The target is a bacterial polyketide cyclase, or possibly one domain of it: MTNYDLMSCWQIAAPREAVYRALGQPTDWPRWWLGLRRVEELGSCNERSNDQSNEHSNDRNHEQGTGRGYRYHWQSPLGYPLRFDIRVIRLYAPWLMVGQASGDVEGWGCWQLTEAAGGTLVRYRWRVRTTQPWMNLSAPLARPLFVWSHDAMMQSGAVGLSRWLQAPLGAGGCRR

The starting design is a 68-residue helical minibinder: MSEAEEKRKKVREFLEENGLDPDDPVGALFELLEGKNEEVLEEFLSLEKGREEDFNFYEIYHDYLKKQ

The predicted pose of the binder on its target:
Amino acid sequence: MTNYDLMSCWQIAAPREAVYRALGQPTDWPRWWLGLRRVEELGSCNERSNDQSNEHSNDRNHEQGTGRGYRYHWQSPLGYPLRFDIRVIRLYAPWLMVGQASGDVEGWGCWQLTEAAGGTLVRYRWRVRTTQPWMNLSAPLARPLFVWSHDAMMQSGAVGLSRWLQAPLGAGGCRR
Amino acid sequence: MSEAEEKRKKVREFLEENGLDPDDPVGALFELLEGKNEEVLEEFLSLEKGREEDFNFYEIYHDYLKKQ
Repeated sequence: MTNYDLMSCWQIAAPREAVYRALGQPTDWPRWWLGLRRVEELGSCNERSNDQSNEHSNDRNHEQGTGRGYRYHWQSPLGYPLRFDIRVIRLYAPWLMVGQASGDVEGWGCWQLTEAAGGTLVRYRWRVRTTQPWMNLSAPLARPLFVWSHDAMMQSGAVGLSRWLQAPLGAGGCRR
Repeated sequence: MSEAEEKRKKVREFLEENGLDPDDPVGALFELLEGKNEEVLEEFLSLEKGREEDFNFYEIYHDYLKKQ
């Protein structure tokens, strides 16, 4: 069994609302995130219902957009494709986005945005397992490569978001 | 004790009281989501949302501006 529990932290001098808005539009991510080839929006998991029942839901833990799915097509820095779907589980604008992953990885991902003076701290936590046999071959040897590849992709994302928002990055980390 | 430290202490205490890792609040979030205990999850999210950081981007850029 190959499990990964990875965290990345971005320090970006942009308002939290702007960061949340950019991350909340996954179909735009390929325009700024090097290594992400495309993102396809999948159908919502929510059923259509009559206007009275769904329009009157007062669940403050669920934002409009919960249940949406997105298929990500990554090209890793090591040259292999990585494809998985994310289903949006929880949205708490402007500070938290939680998704459930399936496909080449299975598990959970979470974006957490914390306001700081003059900017936003972005935490991304990814707790997944790899599902493909070729990804699990010689797991002790493959783990450092997968971790390194993930870290490289996340650094690419930080740089891309900085350019997209025209906002400088800070150099430090964040507290877990 | 600063206000930020007090809030972090509250998060740690909550996690300990609920049998969760006090040094890993994000991992605790995922465990609560899997456990399907909405009452505990909602209380955790309220505490975590209130957690402050002592980081200040203006302090970072102060030195940068002095060099210009």

The site lies mainly on the target's strands, where exposed aromatics (Tyr92, Trp95, Trp108) sit among arginines (Arg90, Arg123, Arg125, Arg127). The binder lays its second and third helices across this face, and the loop after them reaches toward target Gln11 and Ala117. All structures and outcomes here are computed predictions, and none has been checked by experiment. Each mutant is built on, and compared with, the current lead, initially the starting design.

If the binder undergoes D24Q/E42Y/F57K, its complex with the target is predicted to form less readily. In the lead, binder Asp24 makes a salt bridge with target Arg125, Glu42 has no lasting contact, and Phe57 nestles against target Gln11, Leu121 and the loop around Ala117. The mutant has no reliable pose, so either the lost charge or the lost ring could be responsible.

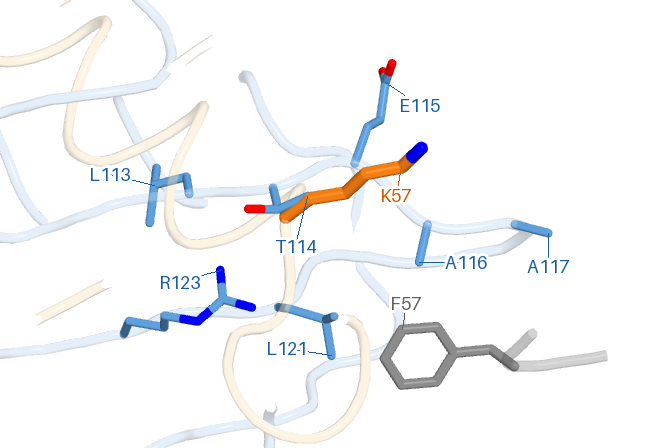
F57K near target Ala116, Ala117 and Leu121, with the old side chain gray, the new one orange and target residues blue. In every panel, a dashed line is a polar contact in that particular model; the description keeps to bonds found in a majority of the models.

For K9R/N37D/D54H, the model expects binding to fall. None of these binder positions holds a steady contact in the lead, yet the mutant cannot be placed with confidence. The contacts offer no explanation.

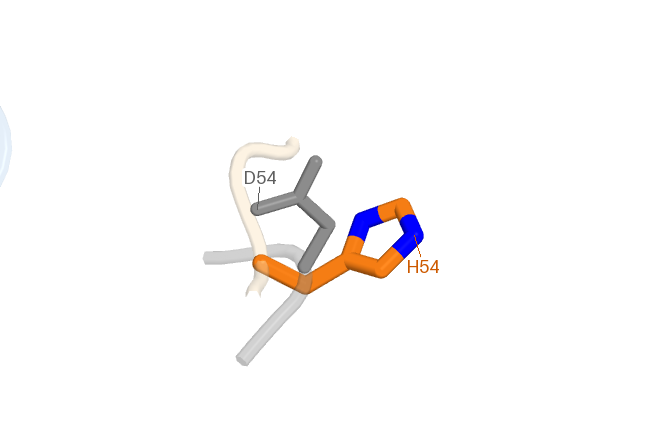
D54H, with no target residue near enough to draw.

Should R8Y/D24E/G27D be made, predicted recognition of the target will deteriorate. Tyrosine removes a like-charge pairing with target Arg175, but the other changes lengthen the acid facing target Arg125 and add a side chain where binder Gly27 grazes Arg125 and Arg127. No dependable pose emerges, perhaps because this patch has little spare room.

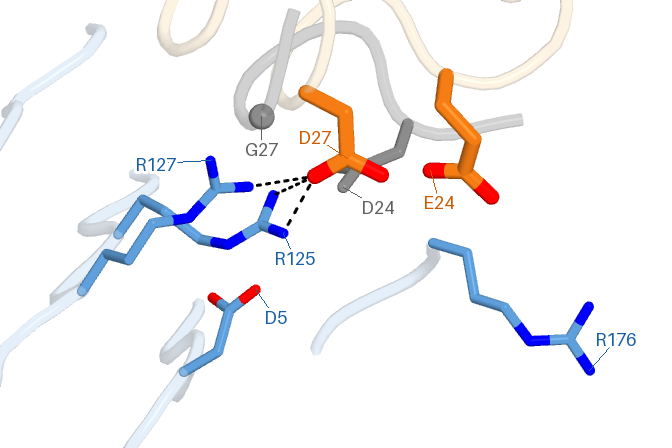
D24E/G27D beside target Asp5, Arg125, Arg127 and Arg176.

With E34Y/L41V, the complex is predicted to form less readily. Binder Glu34, in the second helix, lies against target Trp108 and hydrogen-bonds to it, while Leu41 only brushes target Arg90. The mutant's placement is uncertain, and losing the carboxylate beside the tryptophan is a plausible cause.

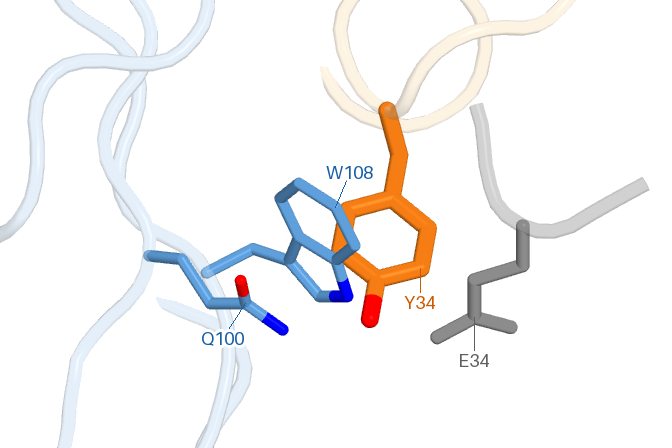
E34Y beside target Gln100 and Trp108.

For L41D/E48N/Y58S, the model expects binding to hold roughly steady. The binder shifts, and its Asp41 and Glu52 form salt bridges with target Arg90 and Arg16, respectively. However, the shorter Asn48 loses glutamate's contacts with target Trp95 and Gln112, and Ser58 gives up tyrosine's packing on target Ala117 and Gly118. Gains and losses appear to cancel, and the lead stays.

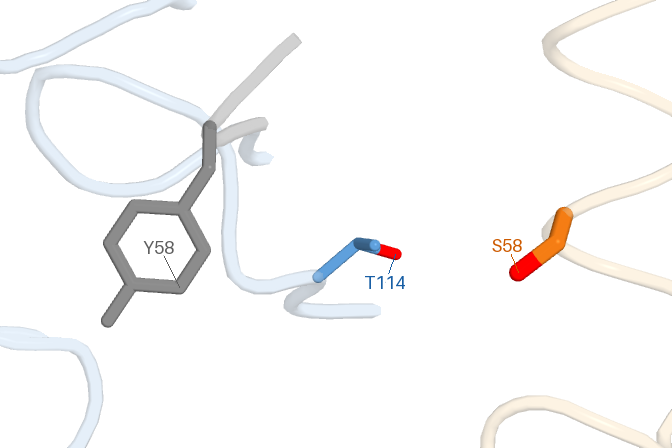
Y58S near target Thr114.

Should E34L/E42I be made, recognition is expected to deteriorate. Leucine cannot reproduce the hydrogen bond from binder Glu34 to target Trp108, and the two changes remove acids from a binder facing many arginines. Either may matter, but the model finds no convincing pose to inspect.

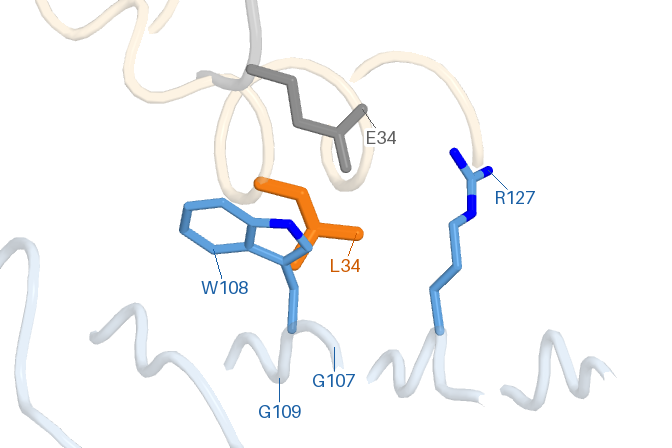
E34L near target Trp108 and Arg127.

If the binder undergoes E38A/F55Y/F57L, the predicted complex forms less readily. Alanine cannot keep the salt bridge to target Arg90, position 55 gains a hydroxyl near target Gln11, and leucine offers the target's Ala117 loop less surface than phenylalanine. With the pose unresolved, these effects cannot be separated.

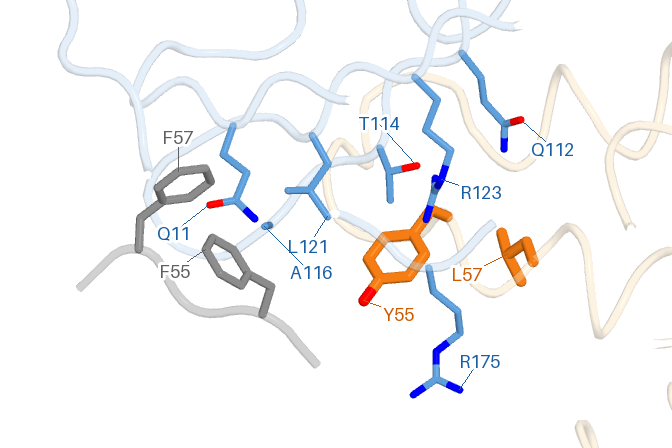
F55Y/F57L near target Gln11, Ala116 and Leu121.

For L29M/E52N/I60P, the model expects binding to rise sharply. Binder Met29 packs against target Val98 and Cys110, which leucine scarcely reached. Glu52 had no steady partner, whereas Asn52 rests on target Trp95 and hydrogen-bonds to Thr114, Arg123 and the backbone of Leu113. An amide both donates and accepts hydrogen bonds, which probably suits this spot. Pro60 only skims target Ala171. As the binder repositions, its Glu42 gains a hydrogen bond to target Tyr92 and its Phe55 settles on target Arg123. No change can be credited alone, and all three pass into the new lead.

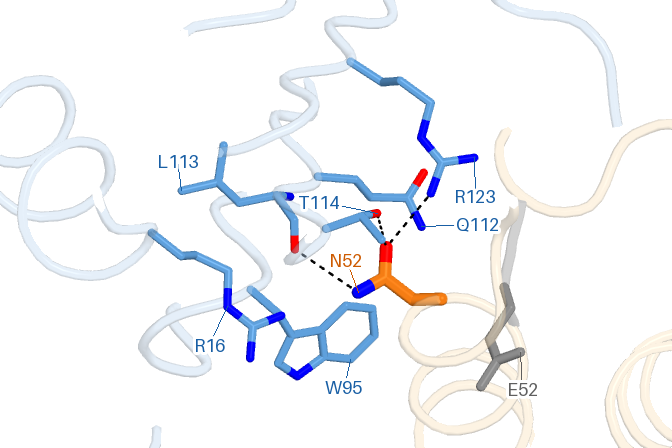
E52N among target Trp95, Leu113, Thr114 and Arg123.

Should E34L/E42D be made, predicted recognition will deteriorate severely. Binder Glu42 now engages both Arg90 and Tyr92 of the target, and aspartate may be too short to do the same. The hydrogen bond to target Trp108 is also forfeited, and no credible pose remains.

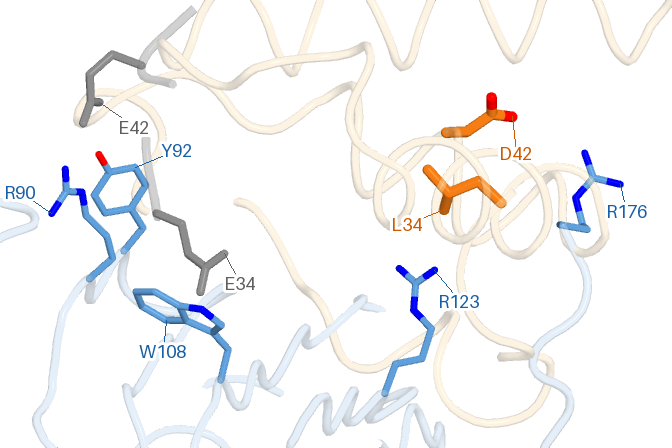
E34L/E42D with target Arg90, Tyr92 and Trp108.

With E38R/L45V/N56Y, the complex is expected to form less readily. Binder Arg38 replaces a salt bridge to target Arg90 with a glancing approach between like charges. Val45 keeps contact with target Tyr92 but trades Leu96 for Trp95, and position 56 remains unengaged. Repulsion or the smaller side chain at 45 could account for the decline.

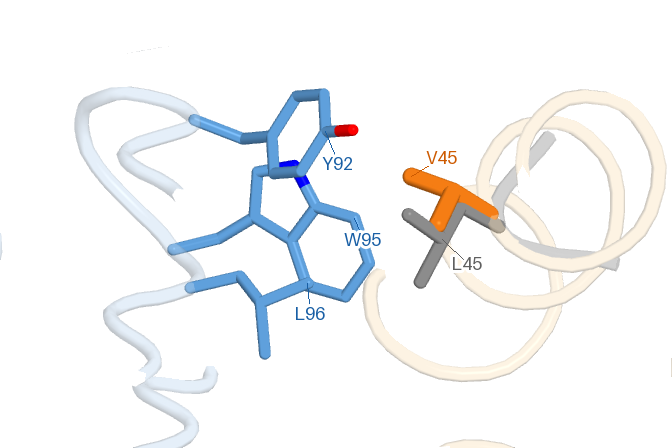
L45V against target Tyr92, Trp95 and Leu96.

For F57T/E59D, the model expects binding to rise. Binder Thr57 abandons phenylalanine's packing on target Gln11, Ala116 and Leu121, and neither acid at 59 has a steady contact. The benefit seems indirect: the pose shifts, and binder Asp24 gains a salt bridge with target Arg176. The ring at 57 is thus dispensable in this setting, and both changes join the lead.

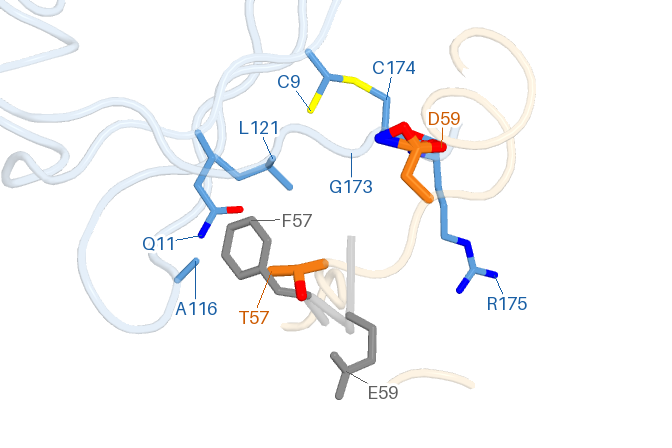
F57T/E59D near target Gln11, Ala116, Leu121 and Arg175.

Should E34L/E38D/D59Y be made, recognition is predicted to deteriorate greatly. The changes remove the hydrogen bond to target Trp108, shorten the acid paired with target Arg90 and enlarge a free loop residue. The model cannot settle on a pose. Suspicion falls on E34L, which recurs in weaker mutants but is never tested alone.

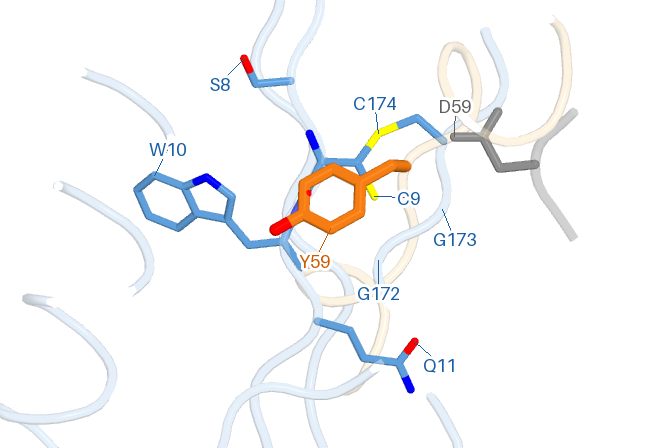
D59Y near target Gln11 and Cys174.

If the binder undergoes F30Y/Y58F/H62Y, the predicted complex forms far less readily. Binder Phe30 packs against target Trp108, Gly109, Cys110, Arg125 and Arg127. Tyr30 adds hydrogen bonds to the backbone of Cys110 and Arg125 but loses packing on Gly109 and Arg125, and binder Asp24 loses its bridge to target Arg176. Phe58 leans on target Arg175, while Tyr62 finds no partner. The new hydrogen bonds may not repay the cost of burying a hydroxyl.

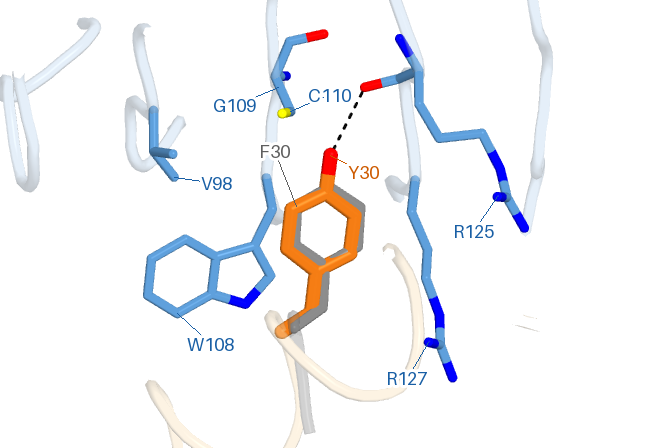
F30Y among target Trp108, Gly109, Cys110, Arg125 and Arg127.

For E34S/K49Q/D59Y, the model expects binding to fall steeply. In a shifted pose, binder Ser34 no longer reaches target Trp108. Gln49 keeps lysine's packing on target Trp95 and adds a hydrogen bond, while Tyr59 grazes target Gly173 to Arg175. The lost Trp108 contact is the clearest suspect, although D59Y also appeared in an earlier, much weaker mutant.

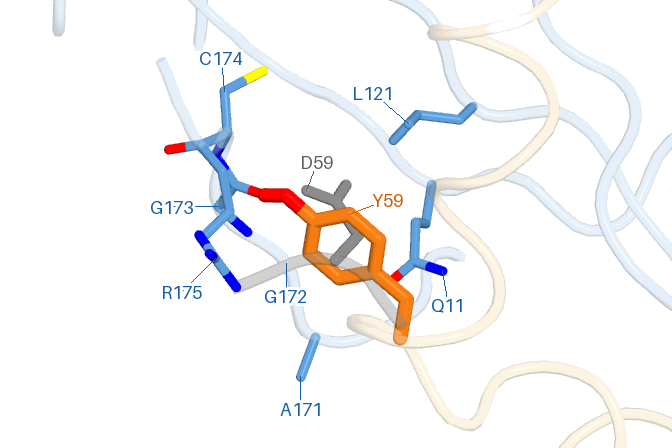
D59Y near target Gly173, Cys174 and Arg175.

Should E42W/K49I be made, predicted recognition will deteriorate sharply. Tryptophan puts a bulky, neutral ring where binder Glu42 engages target Arg90 and Tyr92. Isoleucine puts a branched side chain where flexible Lys49 lies along target Trp95. Either could spoil the fit, and no trustworthy pose is found.

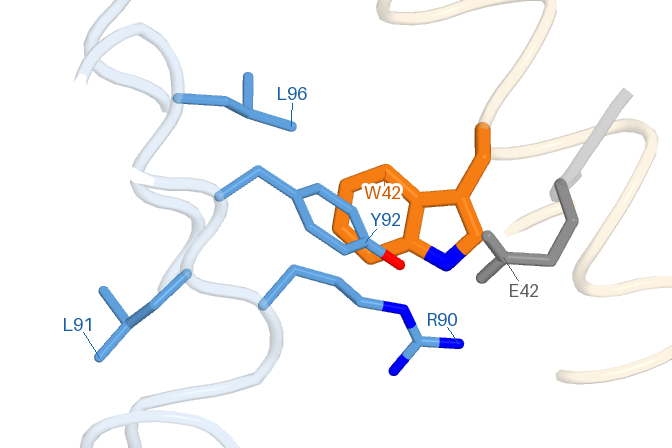
E42W near target Arg90, Tyr92 and Leu96.

With F30H/P60F, the complex is expected to form far less readily. Histidine brings a smaller, more polar ring to the patch around target Trp108 and Cys110, and phenylalanine replaces a proline that now rests on target Arg175. The pose is undetermined, but together with F30Y the result suggests that binder position 30 prefers a nonpolar ring.

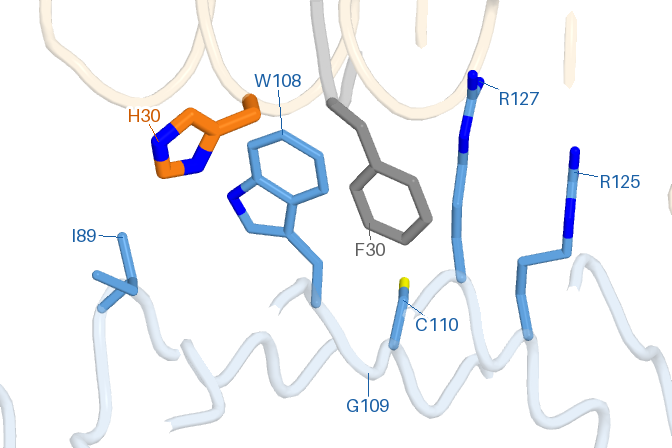
F30H among target Trp108, Cys110, Arg125 and Arg127.

For V26E/E31D/E38G, the model expects binding to hold about level. Binder Glu26 trades valine's contact with target Cys110 for Met7 and a salt bridge to Arg123, and Asp31 preserves the bridge to target Arg127. Gly38 gives up target Arg90. As the pose moves, binder Asp24 loses target Arg127, and Met29 slides from target Val98 to Leu96. The exchanges seem to balance, so the lead is retained.

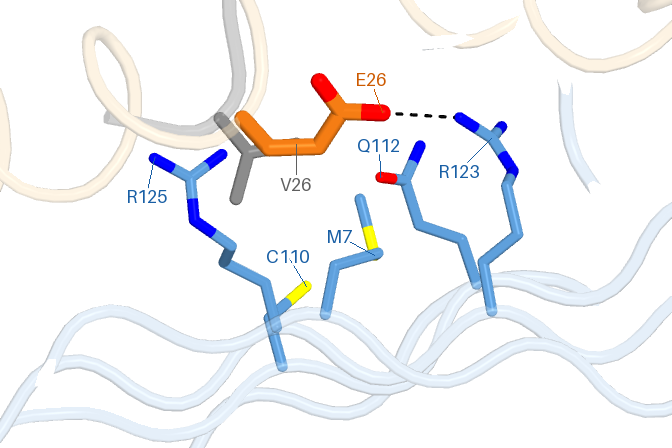
V26E near target Met7, Cys110, Arg123 and Arg125.

Should E38H/D54N/K67R be made, predicted recognition will improve. Binder His38 makes only slight contact with target Arg90, where glutamate had a salt bridge, and positions 54 and 67 have no steady partner before or after. The pose shifts, but the contacts do not explain the gain. Binder Glu42 still pairs with Arg90, which may make a second acid unnecessary. All three changes are kept.

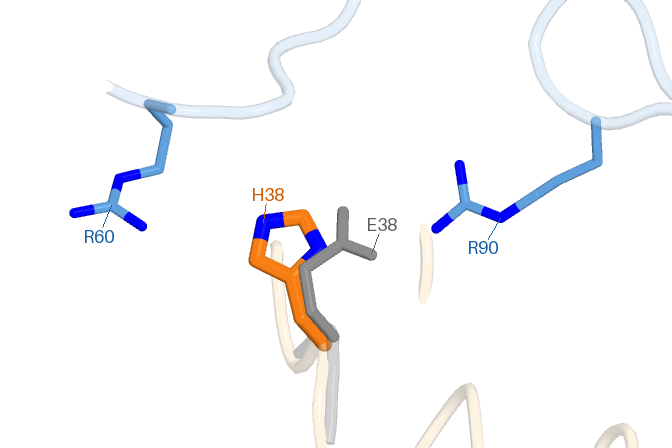
E38H near target Arg60 and Arg90.

This mutant is the best design overall. It carries L29M/E38H/E52N/D54N/F57T/E59D/I60P/K67R, has a confidently modelled interface and is predicted to bind far better than the start.

Its sequence is: MSEAEEKRKKVREFLEENGLDPDDPVGAMFELLEGKNHEVLEEFLSLEKGRNENFNTYDPYHDYLKRQ

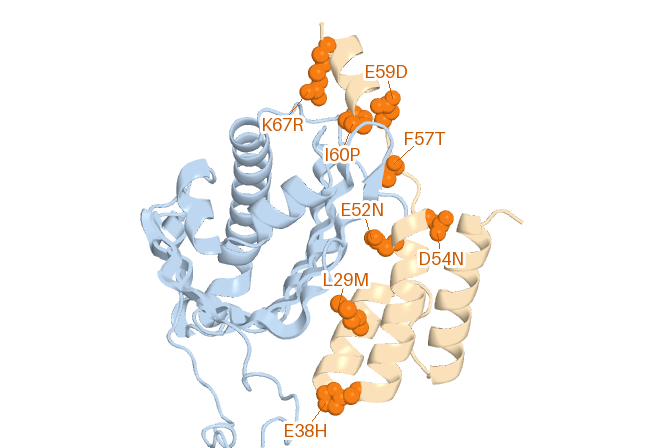
The final complex, with the target pale blue, the binder pale orange and side chains that differ from the start as orange spheres.

For this target, the predictions favor a compact nonpolar center with well-placed polar groups around it, although every mutant combines changes and each preference is an inference. In the binder's second helix, Phe30 and Leu33 cover target Trp108, Met29 reaches Val98 and Cys110, and Val26 meets Cys110 and Arg125. Acids work best at particular positions and lengths: Asp24 for target Arg125, Arg127 and Arg176, Glu34 for Trp108, and Glu42 for Arg90 and Tyr92.

In the third helix, the favored design puts Leu45 on target Tyr92, the long side chains of Glu48 and Lys49 along Trp95, and a short amide, Asn52, beside Leu113, Thr114 and Arg123. Binder Glu53 pairs with target Arg16, and Phe55 packs on Leu121 and nearby arginines.

The predictions argue against polar rings at binder position 30 and against replacing the acids at 24, 34 or 42, even with another acid at 24 or 42. The salt bridge at 38 and the large ring at 57 can both be given up in the later poses, so a contact is best judged within the arrangement it belongs to.